Interviewer: What is the target, and where does the binder sit?

Designer: It is a YgiT-type zinc finger domain protein from Euryarchaeota. The binder, a nanobody, sits at a site made of strands, nearby loops and a helical stretch. Every structure and outcome here is computed, and none is measured.

Interviewer: The target sequence is: MKCVICKHGELIPGVTSLLFEKNNSTVVIKSVPVHVCDNCGESYVPDETAEKIMALVESVEKQGIIIDVRNFSSEVPAVCS

The starting nanobody is: EVQLVESGGGLVQAGGSLRLSCVASGIIASNGGMAWYRQPPGNERDWVATISSRGTKYADSVKGRFTVSRDNAKNTLYLQMNSLEPEDTATYYCWDDIFKIWGQGTLVTVSS

The two are predicted to dock like this:
Amino acid sequence: MKCVICKHGELIPGVTSLLFEKNNSTVVIKSVPVHVCDNCGESYVPDETAEKIMALVESVEKQGIIIDVRNFSSEVPAVCS
Amino acid sequence: EVQLVESGGGLVQAGGSLRLSCVASGIIASNGGMAWYRQPPGNERDWVATISSRGTKYADSVKGRFTVSRDNAKNTLYLQMNSLEPEDTATYYCWDDIFKIWGQGTLVTVSS
């Protein structure tokens, strides 16, 4: 699949860790599924994934949590309660 | 919510320099990809430069003249544009890949 931004690179599936830092909060989300353009380096986070990440990061910042490190998960098993 | 606001555009003579800024009004990934694009009058939006955890990359038309950088403490992405040519005239846009957000754009006009 070709990069829709530079229109020259090929998108390669992968995972990455995302680091969010603002004020006194640090959030690390590991194992995020992405596609990376091998020409321009653009990462493509699926829309559903991006929405979940935005909500998580905003919640951590709002709560004043200093550090939160977690793996990305699209589903949370009920037994985790 | 996260918003991107570009500034620093304007009118400049060929051979001149401008520095564009893009300020994020929320938390963004410090190791995520961000980029500059430009849309010349009457043309499609073209990729200019990217900064990511893999480093910086540039379109061939701007290599050696433009430098992308960022200051994570200020949530700001920069584009230093040197040796400007009339062909660089365009509206320049900031892009954040994680949240898939475009800025409003800032117009750069390079006169000969």
């Amino acid at each position: 699949m070709k990069c829709v931004i530079c229109k020259h690179g090929e998108l390669i599936p992968g995972v990455t860790s995302l680091l969010f830092e603002k004020n006194n909060s640090t959030v690390v989300i590991k194992s995020v599924p992405v596609h990376v353009c091998d020409n321009c380096g653009e990462s493509y986070v699926p829309d559903e994934t991006a929405e979940k990440i935005m909500a998580l990061v905003e919640s951590v910042e709002k709560q004043g949590i200093i550090i939160d490190v977690r793996n990305f998960s699209s589903e949370v098993p009920a037994v985790c309660s | 919510e996260v918003q991107l606001v570009e500034s620093g555009g304007g009118l400049v003579q060929a051979g001149g320099s401008l520095r564009l800024s893009c300020v994020a009004s929320g938390i963004i990934a410090s190791n995520g990809g961000m980029a500059w694009y430009r849309q010349p009058p009457g043309n499609e939006r073209d990729w200019v430069a990217t900064i990511s955890s893999r480093g910086t990359k540039y379109a061939d038309s701007v290599k050696g003249r433009f430098t992308v950088s960022r200051d994570n403490a200020k949530n700001t992405l920069y584009l230093q544009m040197n040796s400007l040519e009339p062909e660089d005239t365009a509206t320049y846009y900031c892009w954040d890949d994680i949240f898939k957000i475009w800025g409003q754009g800032t117009l750069v006009t390079v006169s000969s």

How do they meet?

Designer: The binder's CDR1 lies along target strand residues S17 to K22. In CDR3, I98 touches target L18, while F99 rests against target F20, I53 and M54. Binder W47 and K57 reach target loop residues I5 and C40, respectively.

Interviewer: Which direction does binding move with I98R?

Designer: Downward, in the prediction. Binder I98 lies against target L18, whereas the arginine variant cannot be placed reliably. A charge is probably unwelcome on this hydrophobic surface.

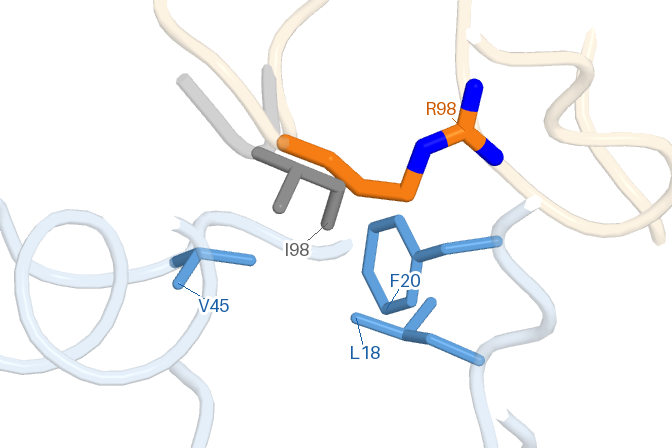
Binder substitution I98R, with the old side chain gray, the new one orange, and target L18, F20 and V45 blue. Here and below, any dashes link polar atoms that lie close in one sampled model; only those that persist from model to model count as bonds in the text.

Interviewer: Up, down or flat: how does S30K affect binding?

Designer: Flat, as modelled. The lysine keeps the backbone pairing with target L19 and trades the serine's additional hydrogen bond for packing against target L19 and E21. Elsewhere, binder I27 gains target E58, but N31 packs less on target L19 and F99 leaves target I53. These changes may cancel, and the substitution is not kept.

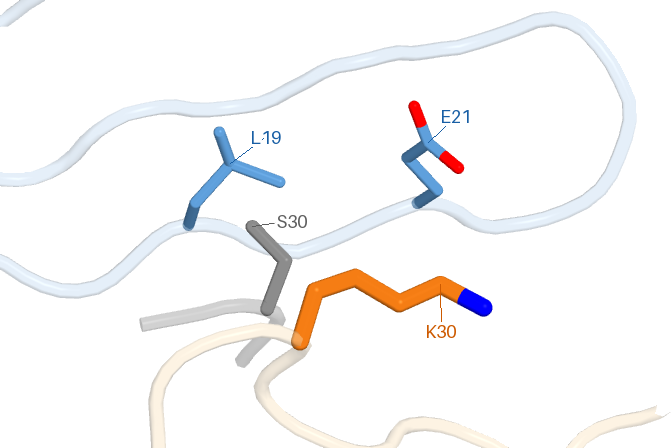
Binder substitution S30K with target L19 and E21.

Interviewer: Is binding enhanced by I28L/S30G/N31T?

Designer: No, it is predicted to be diminished. Binder I28 only grazes the target, but S30 and N31 hydrogen-bond to its strand backbone. The variant has no dependable placement. A flexible glycine and a branched threonine might unsettle that pairing, though no single substitution can be blamed.

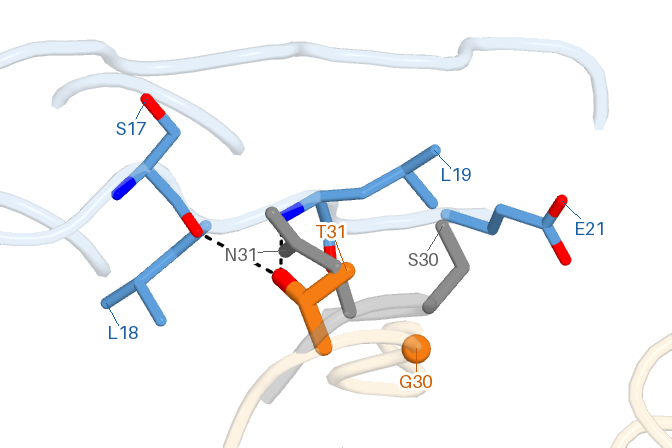
Binder substitutions N31T and S30G with target S17, L18, L19 and E21.

Interviewer: Which way does binding move with S52R?

Designer: Nowhere; the prediction stays about level. Binder S52, in CDR2, has no lasting contact, while arginine forms a salt bridge with target E42 and a hydrogen bond to the target S43 backbone. Binder S30 loses a hydrogen bond to target L19, which may offset this. The starting nanobody remains the best design so far.

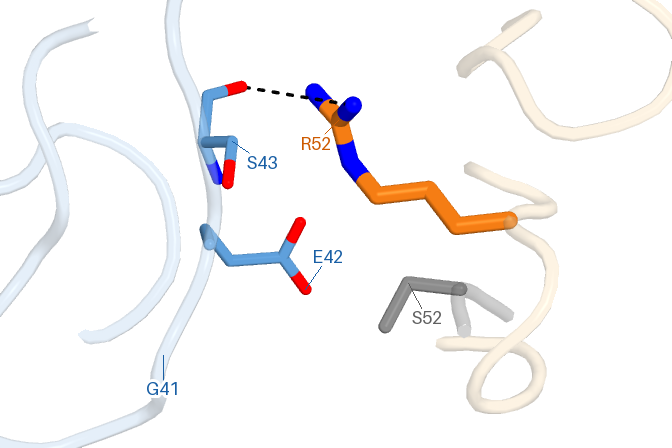
Binder substitution S52R with target G41, E42 and S43.

Interviewer: Up, down or flat for G32F/G33R/I98F?

Designer: Up, by a large predicted margin. Neither CDR1 glycine holds a steady contact. Now F32 covers target L18, S43 and V45, while R33 touches target I5, forms a salt bridge with E42 and bonds to the S43 backbone. Binder F98 reaches beyond target L18 to F20, V45, A50, I53 and M54.

The nanobody also shifts, pairing its I28 backbone with target E21 and bringing its R54 to target C40 and E42. Filling hydrophobic space and pairing charges plausibly both help, but the substitutions share the credit. This becomes the best design so far.

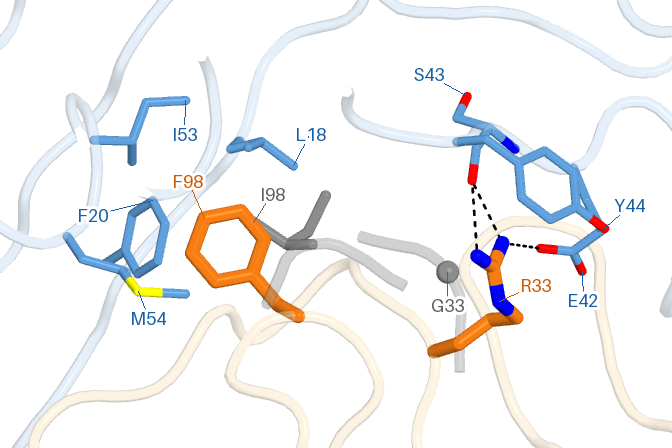
Binder substitutions I98F and G33R with target L18, F20, E42, S43, Y44, I53 and M54.

Interviewer: On that background, is binding enhanced by S30K?

Designer: Yes, greatly enhanced in the prediction. Binder S30 here hydrogen-bonds to target E21. Lysine makes that a salt bridge, packs against target L19 and E21, and keeps the backbone pairing with L19. The same substitution forms no such bridge in the starting nanobody, so the shifted pose may be what lets it pay off. K30 is carried forward into the best design so far.

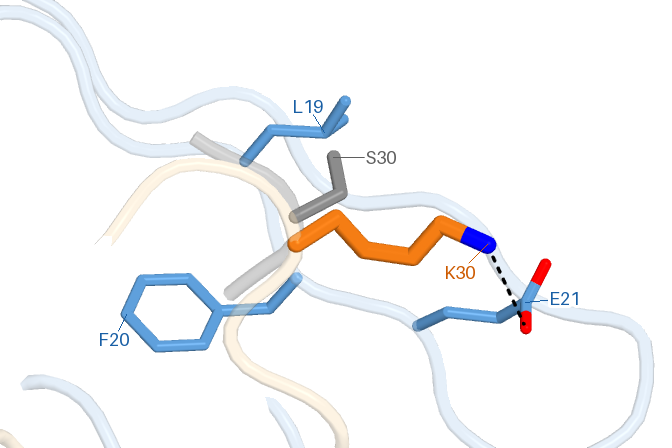
Binder substitution S30K with target L19, F20 and E21.

Interviewer: Which direction does binding take with K30W/S52D/R54M?

Designer: Steeply downward, as computed. Binder W30 still hydrogen-bonds to target E21, but the salt bridge is gone. Binder D52 puts a negative charge beside target E42, where serine offers a hydrogen bond. Binder M54 merely brushes target C40, giving up arginine's backbone bond there and its packing on target G41 and E42. Together they probably suit these acidic residues poorly.

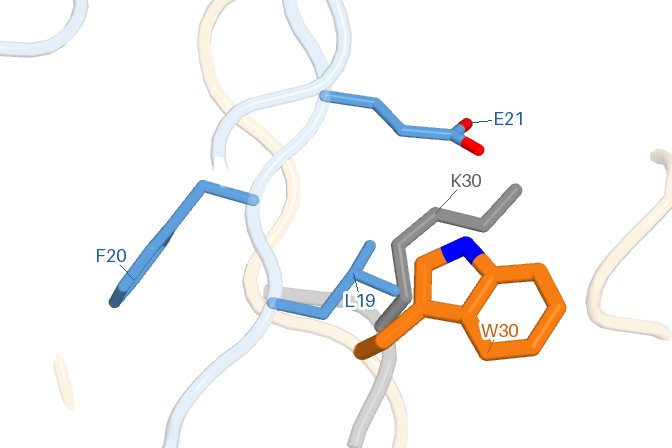
Binder substitution K30W with target L19, F20 and E21.

Interviewer: Does R33H send binding up, down or nowhere?

Designer: Far down, by prediction. Histidine retains the contact with target I5 and the bond to the target S43 backbone, but loses the salt bridge with target E42. Binder R54 also slips off that glutamate. A shorter, mostly neutral side chain seems unable to replace arginine's charge pairing.

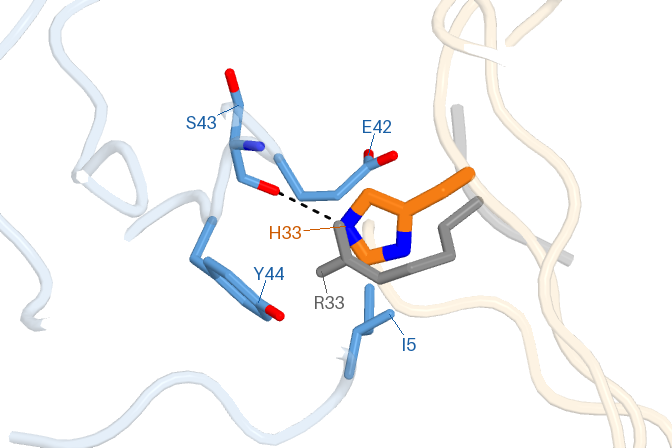
Binder substitution R33H with target I5, E42, S43 and Y44.

Interviewer: Does I27E/I28V/F99L enhance binding?

Designer: No, modelled binding is greatly diminished. Binder E27 gains a salt bridge with target K22 but gives up isoleucine's packing on target F20 and E58. Binder V28 loses the backbone pairing with target E21, and L99 keeps target M54 but not F20. Uncovering that aromatic ring and loosening the strand may outweigh the new bridge.

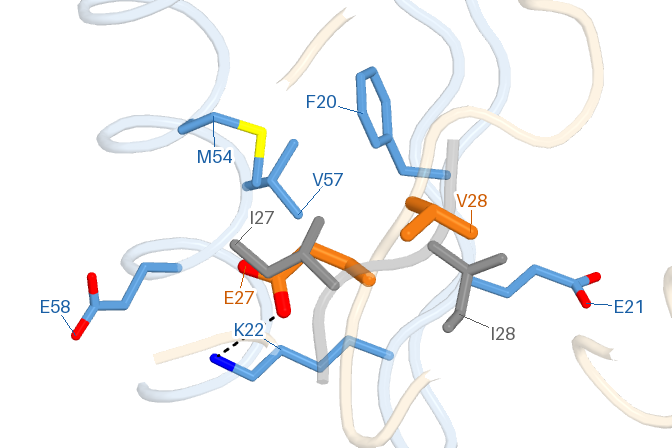
Binder substitutions I27E and I28V with target F20, E21, K22, M54, V57 and E58.

Interviewer: Where does binding go with G26S/S52P/F98L?

Designer: Sharply downward, in the prediction. Binder position 26 stays at the fringe, while P52 lacks serine's hydrogen bond to target E42. Binder L98 touches target L18, F20 and V45 but no longer reaches A50 and I53 on the helix. Bonds to the backbone of target E21 and C40 also disappear. This design alone cannot separate the causes.

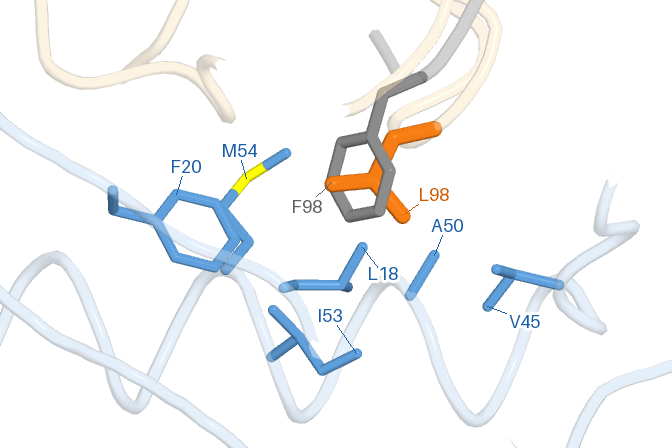
Binder substitution F98L with target L18, F20, V45, A50, I53 and M54.

Interviewer: Up, down or flat with I28L alone?

Designer: Down, and the predicted drop is large. Leucine keeps the backbone pairing with target E21, so its own contacts don't explain the result. Binder K30 loses its salt bridge with that glutamate, and binder I27 leaves target E58. Perhaps isoleucine's branching near the backbone helps hold CDR1 in shape.

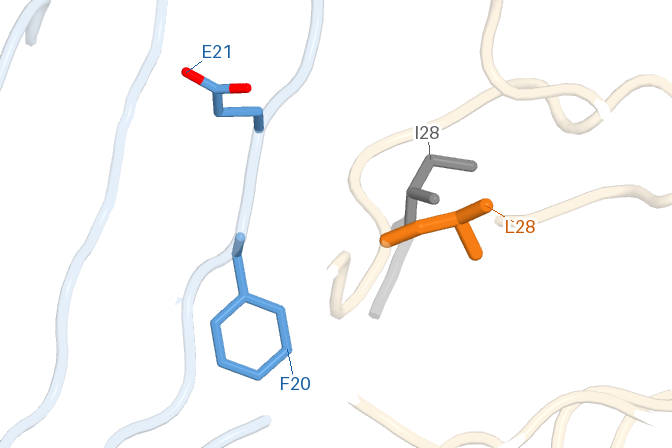
Binder substitution I28L with target F20 and E21.

Interviewer: Is binding enhanced by K57G?

Designer: No, it is expected to be diminished. Binder K57, in CDR2, leans on target I5, and glycine makes no lasting contact. The hydrocarbon stem of lysine probably provides useful cover for that hydrophobic loop residue.

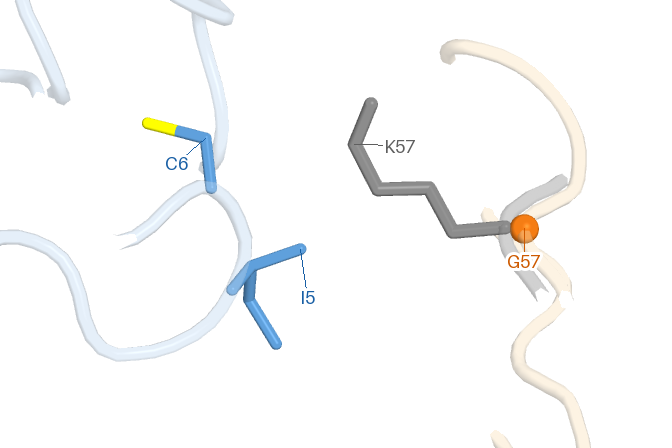
Binder substitution K57G with target I5 and C6.

Interviewer: Which direction does binding move with F98L by itself?

Designer: Far downward, as modelled. Leucine again picks up target L18 while losing A50 and I53. Farther away, binder I28 and K30 lose their backbone pairing and salt bridge with target E21. The larger ring may both reach the helix and seat the nanobody so that CDR1 lines up.

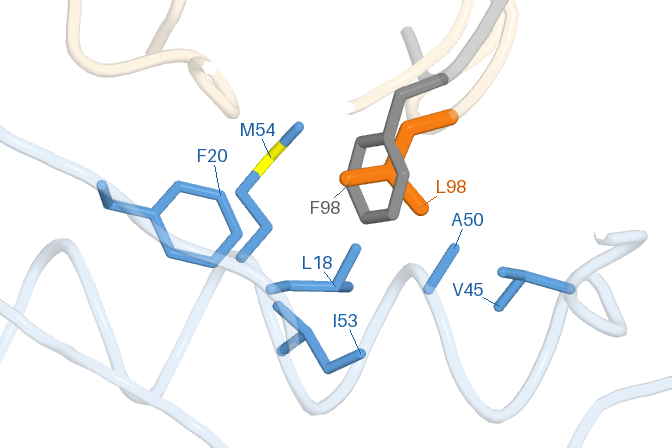
Binder substitution F98L with target L18, F20, V45, A50, I53 and M54.

Interviewer: Up, down or flat: what does K57E do?

Designer: Predicted binding goes down. Like glycine, glutamate loses the contact with target I5. Since both a neutral and an acidic replacement fall short, lost packing is a simpler explanation than charge repulsion.

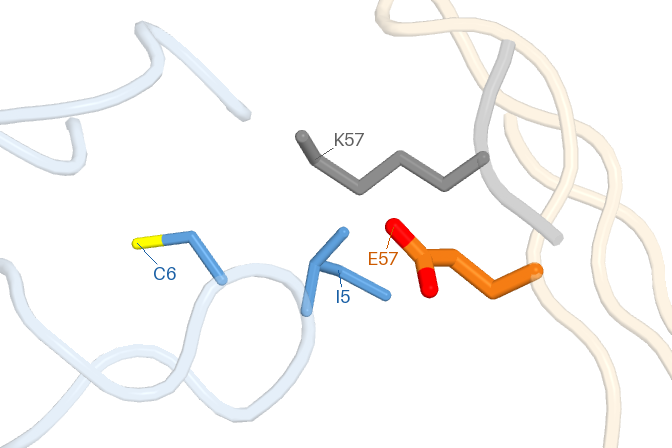
Binder substitution K57E with target I5 and C6.

Interviewer: Does R33Y enhance binding?

Designer: No, computed binding is much diminished. Tyrosine lies against target I5 and Y44, but lacks arginine's salt bridge to target E42 and its bond to the S43 backbone. Binder F99 also leaves target F20. Aromatic packing appears a poor exchange for those polar links.

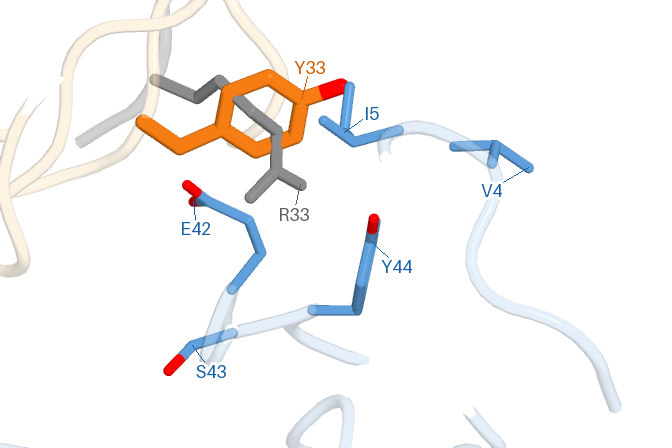
Binder substitution R33Y with target V4, I5, E42, S43 and Y44.

Interviewer: Which way does F98Y move binding?

Designer: Strongly downward, by prediction. Tyrosine keeps target F20, V45 and A50 but trades I53 for M54. Binder I27 and F99 both lose target F20, and binder F32 loses target S43. The added hydroxyl probably fits this hydrophobic patch badly and displaces its neighbours.

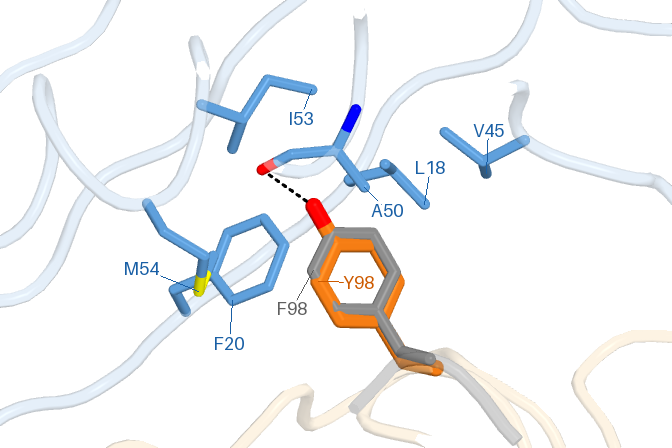
Binder substitution F98Y with target L18, F20, V45, A50, I53 and M54.

Interviewer: Up, down or flat for R33L/R54G/F98V?

Designer: Down, with a large modelled loss. Binder L33 touches target Y44 in place of I5, E42 and S43, and G54 gives up arginine's hold on target C40 to E42. Binder V98 contacts target L18, F20 and I53 but misses V45 and A50. Both polar and hydrophobic contacts suffer, so the blame cannot be divided.

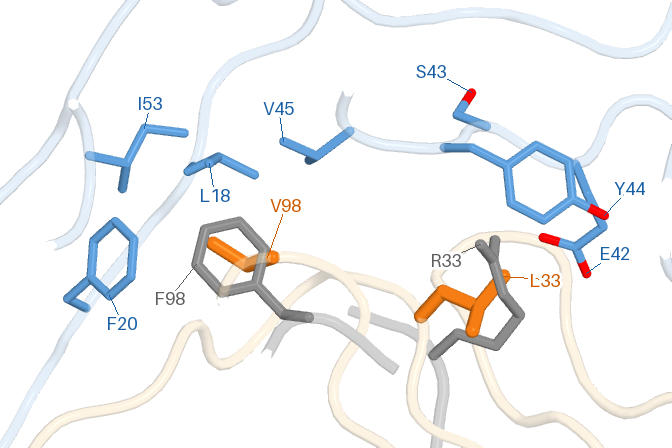
Binder substitutions F98V and R33L with target L18, F20, E42, S43, Y44, V45 and I53.

Interviewer: Which design is best overall?

Designer: The one carrying S30K/G32F/G33R/I98F. It is predicted to bind far better than the starting nanobody, with a confidently modelled interface.

Its sequence is: EVQLVESGGGLVQAGGSLRLSCVASGIIAKNFRMAWYRQPPGNERDWVATISSRGTKYADSVKGRFTVSRDNAKNTLYLQMNSLEPEDTATYYCWDDFFKIWGQGTLVTVSS

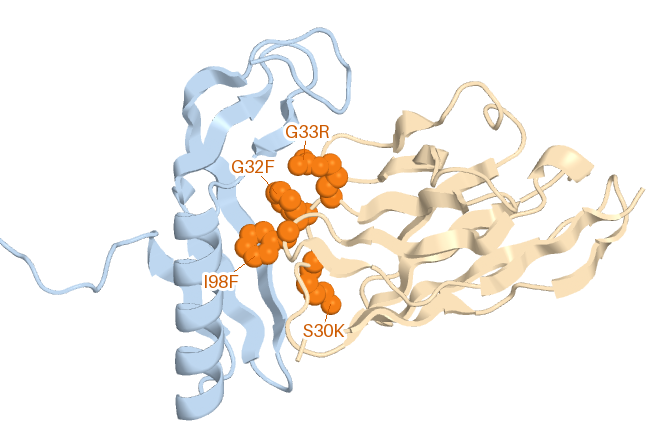
The whole final complex, with the target pale blue, the binder pale orange and the side chains that differ from the start as orange spheres.

Interviewer: What does this target want from a binder?

Designer: The predictions favor hydrophobic cover between the target's strands and helix. Binder F98 spans target F20, V45, A50 and I53, and neither leucine nor tyrosine replaces it. Binder I27, F32 and F99 add surrounding packing, though their individual worth is not isolated.

They also favor positive side chains facing the target's glutamates: binder K30 at target E21, provided the pose allows a salt bridge, and binder R33 at target E42, with binder S52 and R54 alongside. CDR1 does best keeping I28 and its hydrogen bonds along the backbone of target S17, L19 and E21, while binder K57 covers target I5.

The things to avoid, by these predictions, are a smaller or more polar side chain at binder position 98, losing the charge at 33, losing the packing at 57, and probably placing an acid beside target E42.